# Building an antibody Fv against NifU, one mutant at a time

The target is the nitrogen fixation protein NifU, possibly one domain of it.

Target sequence: MDMYAETILEHYRHPHNHGKLAGNVEHRESNPLCGDVITIYLMIENNKVKDVKFVGKGCAISQAATSLLTDEIKGKSLDEIKNLDKQFALELLGVEISAARMKCALLGIKALKLTVYDYLTRQDKTLKEKEFEVEDA

Starting antibody, heavy and light variable domains: VH: QVQLQQSGAEVMKPGASVKISCKGTGYDGDNYKIEWVKQRPGHGLERIGEIKIKDGKTNYNEKFRGKATFTADKSSKTAYMQLSSLTSEDSAVYYCARLHLVKYALAYWGQGTSVTVSS VL: DVLMTQTPLSLPVSLGDQASISCRSSQSLLSDNGNNYLEWYLQKPGQSPKLLIYKASRRQSGVPDRFSGSGSGTDFTLKISRVEAEDLGVYYCFQTGSTQYTFGGGTKLEIK

Folding the sequences together gives this model.
Amino acid sequence: MDMYAETILEHYRHPHNHGKLAGNVEHRESNPLCGDVITIYLMIENNKVKDVKFVGKGCAISQAATSLLTDEIKGKSLDEIKNLDKQFALELLGVEISAARMKCALLGIKALKLTVYDYLTRQDKTLKEKEFEVEDA
Amino acid sequence: QVQLQQSGAEVMKPGASVKISCKGTGYDGDNYKIEWVKQRPGHGLERIGEIKIKDGKTNYNEKFRGKATFTADKSSKTAYMQLSSLTSEDSAVYYCARLHLVKYALAYWGQGTSVTVSS
Amino acid sequence: DVLMTQTPLSLPVSLGDQASISCRSSQSLLSDNGNNYLEWYLQKPGQSPKLLIYKASRRQSGVPDRFSGSGSGTDFTLKISRVEAEDLGVYYCFQTGSTQYTFGGGTKLEIK
């Protein structure tokens, strides 16, 4: 069995950082094409992610990708998260993702970046949502 | 899967320059870095520096500043390293390696390019 | 630059022995996110280096579980629980926790 496929299945069955968090920002995203839903909860302190949790429903790819993502973003600055992209998310999964599944694979990183956008617009209303877009998301 | 294919062995005279290529296949996108590594016969691994494929930005080990010059062609996913003013100290195997964005480690290595500088 | 010091320089073993290799860094490799940016590579004769361990303790896919990495901050260890013939070669630690990545000097694992 491919070690990446085993990792995806483990994160789907036993997601890391799963649940709600009494943080200072949250954001919900859905993908009507695959029916997946993800909500990201962040505790942001000093422009860094101190803690993260998520809840969601959907296919193994979207849920596992979000679980893997939450393990990697603790301690990252908000600027680092703003600069995460499609390639980061695909390397996180470690398997090839078809065009039909791409939006499911990218839902978690989209939700994360929009959560950071929501937080930052409290302080800078000139920020544009397009600066936080993920290609093909 | 991800593969890095390097150009073939080179035999060079002192004072010449040589350009080594490292072509990536098996992945999409251009948001990654290529590391260059030197290994003299009987010696350990020594990092030369890196180039970001997307924007061509470089980070050199200061020891190799002026010796090595990195360029890249993102459309062909090829990184290049030029070594100038060759001496016998430049005789080595040179590797390229790609940093995995999540693991943050050199998960993918080229096969190595032998450069021999003979008088 | 972060200095990486490996010990021992040479480690003779019999097949089936346990092996232990040390790597020390001149600066902490522990990031705010709790990861230690320290890797282990094996280079067999005539081959390119191969990633074994990343983030101090995580095995790369395809690496047998007899390999384990441990440590934090400045002190790191690679252990091989039962050395096999395919494990022989030179082991390098490598840090990616600073802006200038650096290798250790290497440890040659060889037959007694």

Every structure and every binding effect in this talk is computed, not measured at the bench. Numbering is sequential along each chain; H: marks the antibody's heavy chain, L: its light chain, and residues without a prefix belong to NifU.

## CDR-H3 and its neighbours

The first mutant carries two changes, H:I53L in CDR-H2 and H:L101V in CDR-H3. H:Ile53 has no steady contact with the target. H:Leu101 packs against Gln87, Phe88 and Glu91, and its backbone hydrogen-bonds to Glu91. Predicted affinity rises sharply, so this mutant becomes the reference. H:Val101 keeps all of those contacts, while nearby the side chain of H:Asp28 gains a hydrogen bond to the backbone of Ile97, and the backbone of H:Asp30 gains one to Gln87. Valine is smaller than leucine and may simply fit this spot better, but the two changes are not separated.

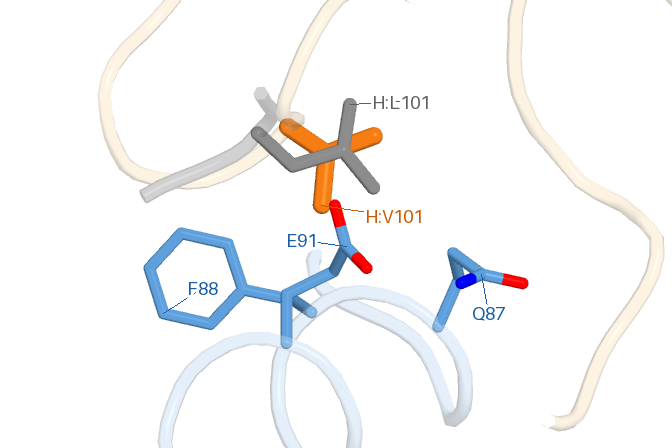
Close-up of H:L101V with Gln87, Phe88 and Glu91 of the target; the old side chain is gray, the new one orange and the target blue. These views use one predicted model apiece and draw its polar contacts as dashes; the text counts only contacts that most of the models share.

The next mutant combines H:N31Q, H:V101T and L:S61F. In the reference, H:Asn31 hydrogen-bonds to Asp85 with its side chain and to Gln87 with its backbone, H:Val101 packs as just described, and L:Ser61 only grazes Met3. Computed binding goes down steeply, and the reference stays. The model finds no pose it can trust, so there are no new contacts to read. One plausible factor is that threonine puts a polar group where valine offers a purely greasy surface.

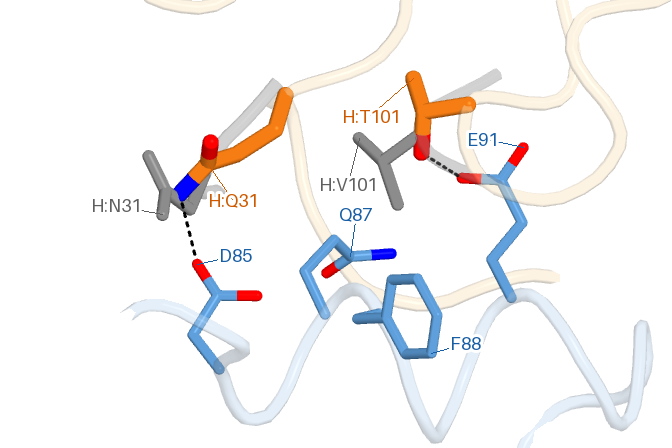
Close-up of H:V101T and H:N31Q with Asp85, Gln87, Phe88 and Glu91.

## CDR-H1 alongside Val101

Now H:D28L, H:D30G and H:V101I come together. H:Asp28 sits in CDR-H1 near the loop that runs through Glu96 and Ile97. Its side chain bonds to the backbone of Ile97, yet its negative charge lies close to that of Glu96. H:Asp30 offers a backbone hydrogen bond to Gln87. For this mutant, predicted affinity falls a long way, and the reference is unchanged. Again no reliable pose emerges. Leucine at 28 cannot make a side-chain hydrogen bond, which may contribute, but three changes at once leave the blame unassigned.

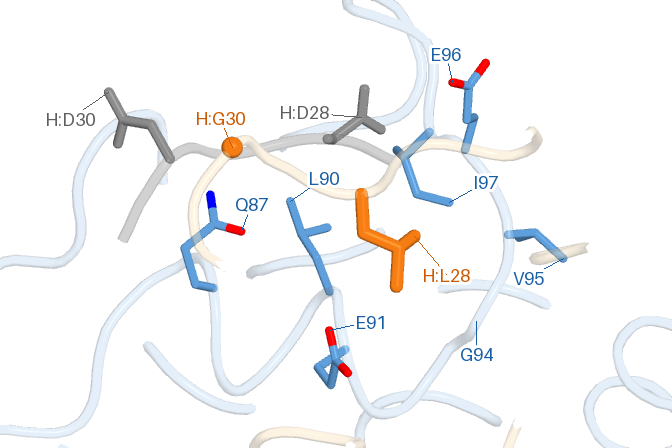
Close-up of H:D28L and H:D30G with Gln87, Leu90, Glu91, Gly94, Val95, Glu96 and Ile97.

H:V101I returns in the following mutant, this time with H:G29T. H:Gly29 makes only slight contact with Gln87 and Leu90, and H:Val101 has the packing and backbone bond we already know. The outcome is a large drop in computed binding, and the reference holds. The predicted complex is once more too uncertain to interpret. Both changes add bulk close to the target, so crowding is a reasonable guess.

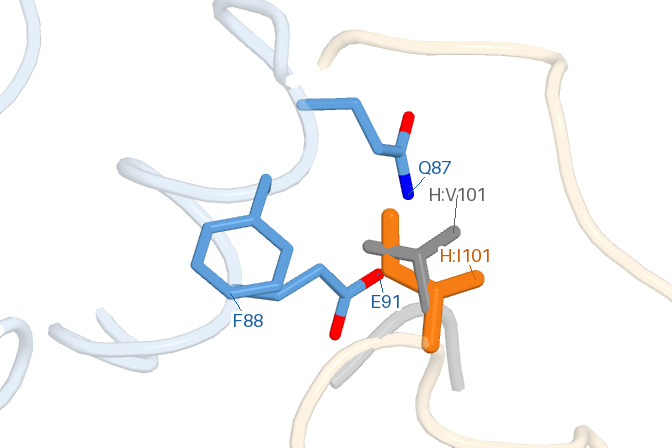
Close-up of H:V101I with Gln87, Phe88 and Glu91.

Next come H:Y27S, in CDR-H1, and H:H100R, in CDR-H3. H:Tyr27 lightly brushes Glu96, while H:His100 packs on Glu91. How does the pair fare? Predicted affinity falls heavily, and we keep the reference. There is no dependable pose. An arginine facing Glu91 might look attractive on charge alone, so the contacts do not explain this result.

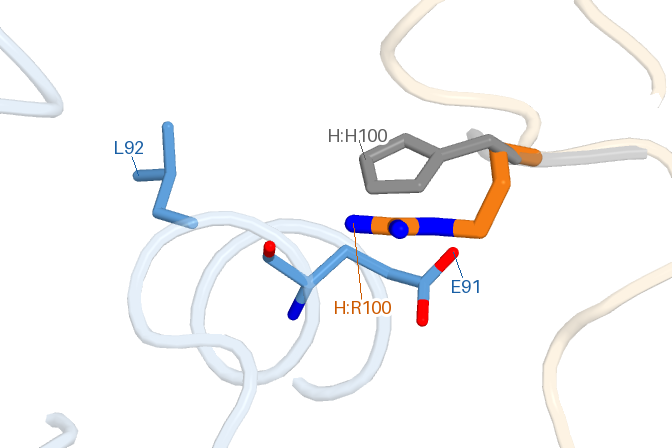
Close-up of H:H100R, laid onto the earlier design's pose, with Glu91 and Leu92.

The mutant after that has H:N31D, H:K33Y and H:V101L. H:Asn31 holds Asp85 and Gln87, H:Lys33 has no steady contact, and H:Val101 covers Gln87, Phe88 and Glu91. Computed binding goes down by a wide margin; the reference remains. Here the antibody shifts to a different pose, in which H:Tyr33 and H:Leu101 both pack on Lys125 and H:Asp31 touches nothing steadily. An aspartate at 31 would bring a negative charge towards Asp85, which may help to disfavor the original placement.

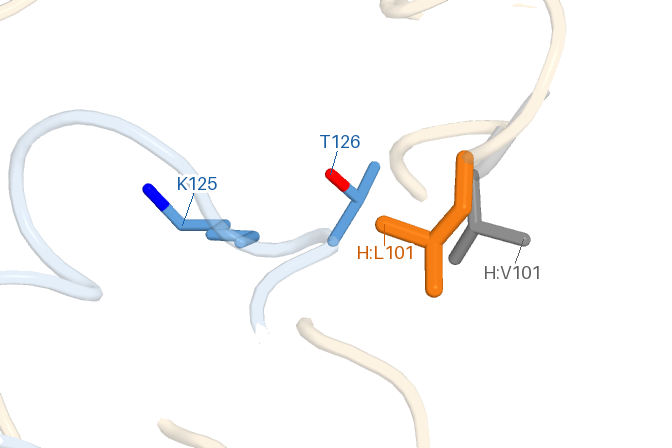
Close-up of H:V101L, with the old binder laid onto the new pose, and Lys125 and Thr126 of the target.

H:D28A, H:V101Y and L:R58N follow. H:Asp28 and H:Val101 play the roles described above, and L:Arg58, in CDR-L2, forms a salt bridge with Glu72. Predicted affinity falls far below the reference, which is retained. Yet H:Tyr101 packs on all the old partners, adds Asp85, and keeps the backbone bond to Glu91. The losses lie elsewhere: H:Ala28 has only faint contact with Gln87 and Leu90, L:Asn58 has none that lasts, and the salt bridge from L:Lys55 to Glu72 also disappears. Losing positive charge opposite Glu72 is one likely cost.

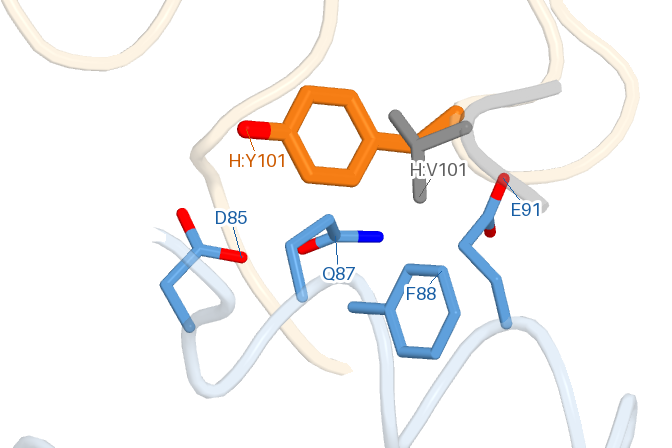
Close-up of H:V101Y with Asp85, Gln87, Phe88 and Glu91.

## CDR-H1 and the light chain

H:N31T is now paired with L:D32G. H:Asn31 has its bonds to Asp85 and Gln87; L:Asp32, in CDR-L1, hydrogen-bonds to Lys48 through its backbone. Computed binding goes down drastically, leaving the reference in place. The modelled pose cannot be relied on. Threonine is shorter than asparagine and lacks its amide, so it may not replace the side-chain bond to Asp85.

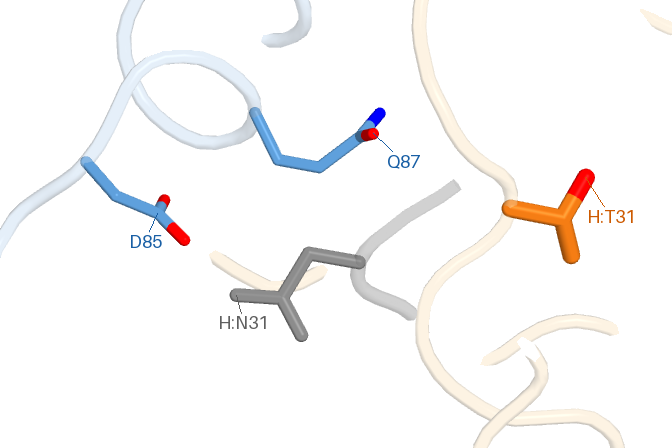
Close-up of H:N31T, laid onto the earlier design's pose, with Asp85 and Gln87.

The next mutant has H:D28S with L:D32S. H:Asp28 bonds to Ile97 and Gln87 while sitting near the like charge of Glu96, and L:Asp32 makes its backbone bond to Lys48. Predicted affinity holds roughly level, and the reference is not replaced. H:Ser28 still reaches the backbone of Ile97 with its side chain, but L:Ser32 has no steady contact and L:Lys55 loses its salt bridge with Glu72. Relief from the repulsion at Glu96 may be offset by these losses.

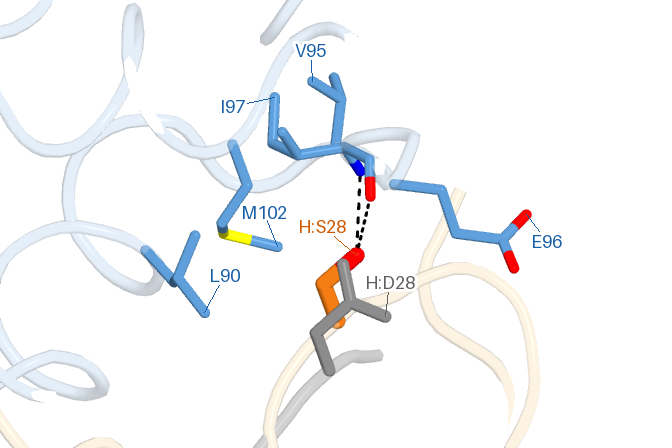
Close-up of H:D28S with Leu90, Val95, Glu96, Ile97 and Met102.

H:D28S appears again, now with H:K57E in CDR-H2 and L:Q100P in CDR-L3. The latter two positions have no steady contact with NifU. Predicted affinity rises plainly, and this mutant becomes the new reference. H:Ser28 keeps its side-chain bond to the backbone of Ile97 and its own backbone bond to Gln87, and it packs on Leu90. H:Glu57 and L:Pro100 still touch nothing steadily. Removing a negative charge from beside Glu96 probably helps, though the other two changes may share the credit.

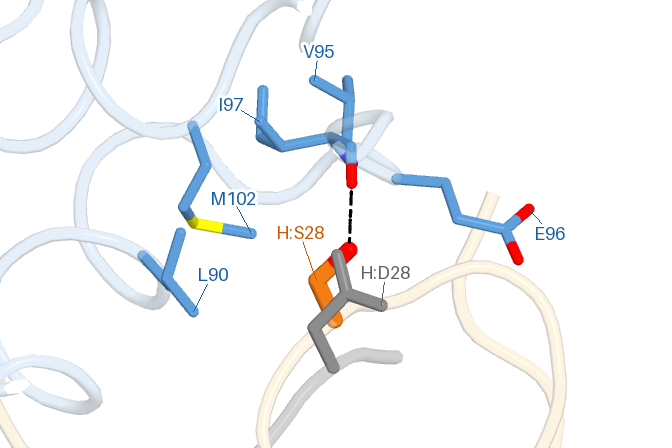
Close-up of H:D28S with Leu90, Val95, Glu96, Ile97 and Met102.

From this reference, H:D30T and H:Y32T are changed together. H:Asp30 has its backbone bond to Gln87, and H:Tyr32 just grazes the same residue. Computed binding goes down severely, so the reference stands. H:Thr30 keeps the backbone bond, while H:Thr32 loses even the slight touch. Such small differences in contact do not account for so large a fall; the lost aromatic ring may matter to the shape of the loop.

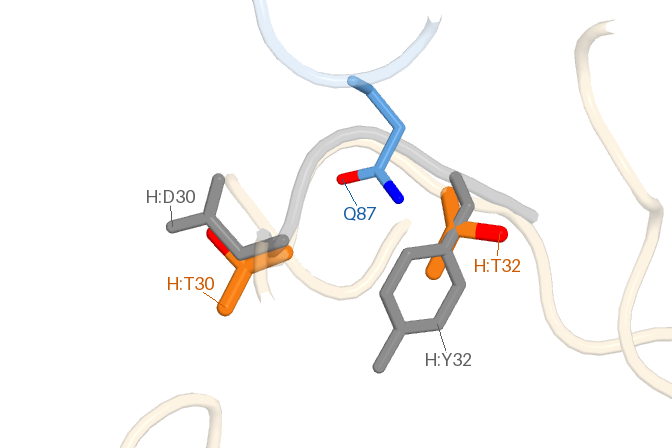
Close-up of H:D30T and H:Y32T with Gln87.

## CDR-L2 and the edge of CDR-H3

L:S61D is joined by H:L99I. L:Ser61 lies at the edge near Met3, and H:Leu99 makes slight contact with Glu91. Predicted affinity is essentially unchanged, and the reference continues. H:Ile99 touches Glu91 as lightly as before, and L:Asp61 packs on Met3 a little more fully. Neither position seems to carry much of the modelled binding.

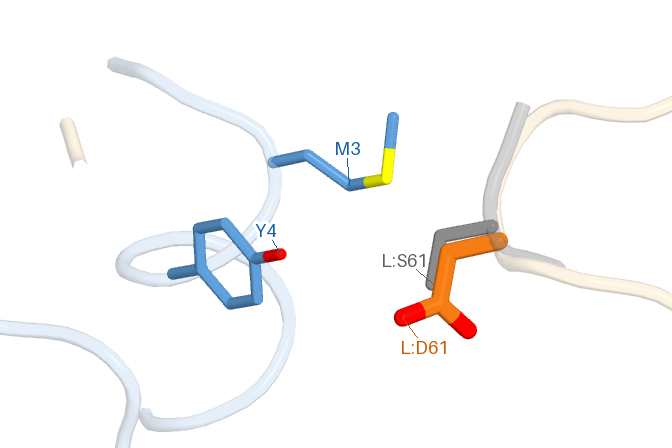
Close-up of L:S61D with Met3 and Tyr4.

## Asn33 of the light chain, with CDR-H1

The next mutant has H:S28D, which restores the original aspartate, and L:N33D in CDR-L1. H:Ser28 bonds to Ile97 and Gln87 and packs on Leu90; L:Asn33 hydrogen-bonds to Glu80. Computed binding goes down strongly, and the reference is kept. H:Asp28 retains both hydrogen bonds but again faces Glu96, and L:Asp33 now sits close to Glu80. Two pairs of like charges offer a simple explanation, even though the salt bridge from L:Lys55 to Glu72 returns.

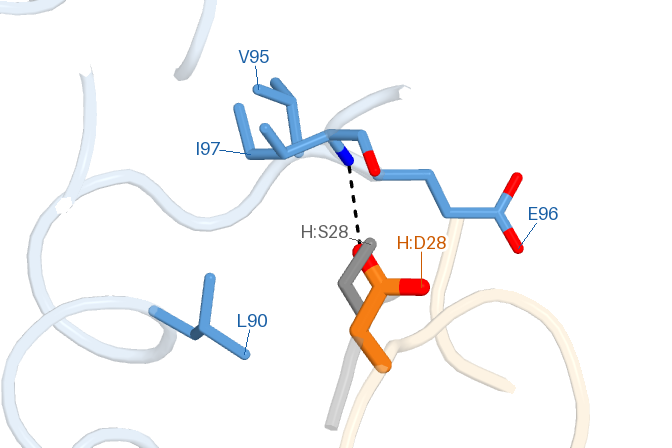
Close-up of H:S28D with Leu90, Val95, Glu96 and Ile97.

L:N33D also features in the following mutant, beside H:G29L and H:Y108S. H:Gly29 lightly touches Gln87 and Leu90, H:Tyr108 hydrogen-bonds to Tyr4, and L:Asn33 has its bond to Glu80. Predicted affinity falls greatly, and the reference survives. H:Leu29 does pack on Gln87 and Glu91, but the hydrogen bonds of H:Ser28 and H:Asp30 vanish, as does the one to Tyr4. A bulky leucine in place of glycine may displace the loop, while L:Asp33 again meets the like charge of Glu80.

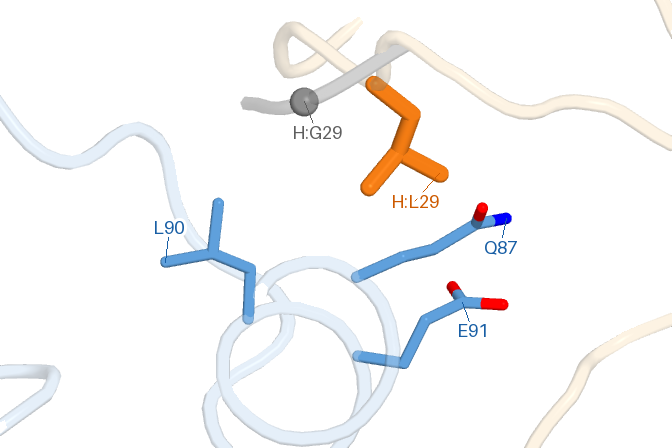
Close-up of H:G29L with Gln87, Leu90 and Glu91.

## The CDR-H3 residue facing Glu91

H:H100N comes with L:S31A. H:His100 packs on Glu91, and L:Ser31 has no steady contact. Predicted affinity rises clearly, and this mutant takes over as the reference. H:Asn100 still packs on Glu91, and L:Ala31 still touches nothing steadily. The listed contacts barely differ, so they do not explain the gain; a smaller polar side chain may suit the spot.

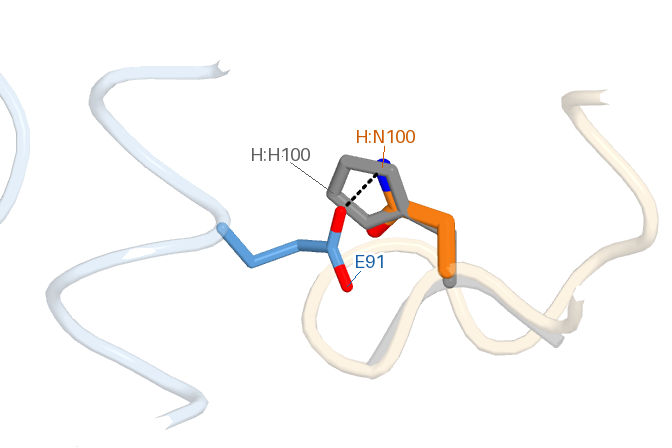
Close-up of H:H100N with Glu91.

That reference is the best design overall, with a predicted affinity far above the starting antibody's.

Final antibody, heavy and light variable domains: VH: QVQLQQSGAEVMKPGASVKISCKGTGYSGDNYKIEWVKQRPGHGLERIGEIKLKDGETNYNEKFRGKATFTADKSSKTAYMQLSSLTSEDSAVYYCARLNVVKYALAYWGQGTSVTVSS VL: DVLMTQTPLSLPVSLGDQASISCRSSQSLLADNGNNYLEWYLQKPGQSPKLLIYKASRRQSGVPDRFSGSGSGTDFTLKISRVEAEDLGVYYCFQTGSTPYTFGGGTKLEIK

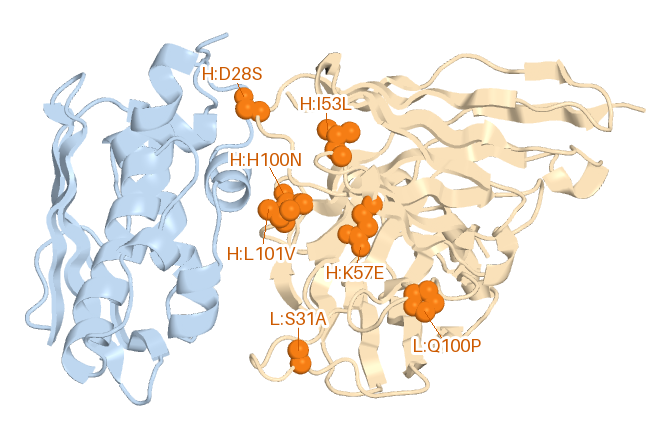
The whole final complex, with the target pale blue, the binder pale orange and the side chains that differ from the start shown as orange spheres.

## What this target wants from a binder

The predictions favor a heavy chain that settles on the stretch from Asp85 to Ile97. At H:101, a compact, greasy valine is the best choice seen; threonine, isoleucine, leucine and tyrosine all accompany large predicted losses, though always with other changes. Beside it, H:Val102 packs on Glu72, Phe88, Glu91 and Leu92, and H:Arg98 answers the charge of Glu91. At H:100, asparagine does well and arginine poorly, each in a combined mutant.

In CDR-H1, the computed results support a small polar residue at 28 that can bond to the backbone of Ile97 without adding negative charge near Glu96. Serine does this, although it brings a gain in one combination and no change in another. Asparagine is worth keeping at H:31, where glutamine, aspartate and threonine all coincide with steep falls, and so is glycine at H:29, where threonine and leucine do the same.

The NifU surface here is rich in acids, so positive or neutral polar partners are expected to suit it. H:Lys54 pairs with Glu135, and L:Asn33 bonds to Glu80; aspartate at L:33 appears only in mutants with much weaker predicted binding. The main things to avoid are new negative charge beside these acids and extra bulk where the loops sit close. Because no change was tested alone, each of these lessons remains a well-supported guess rather than a proven rule.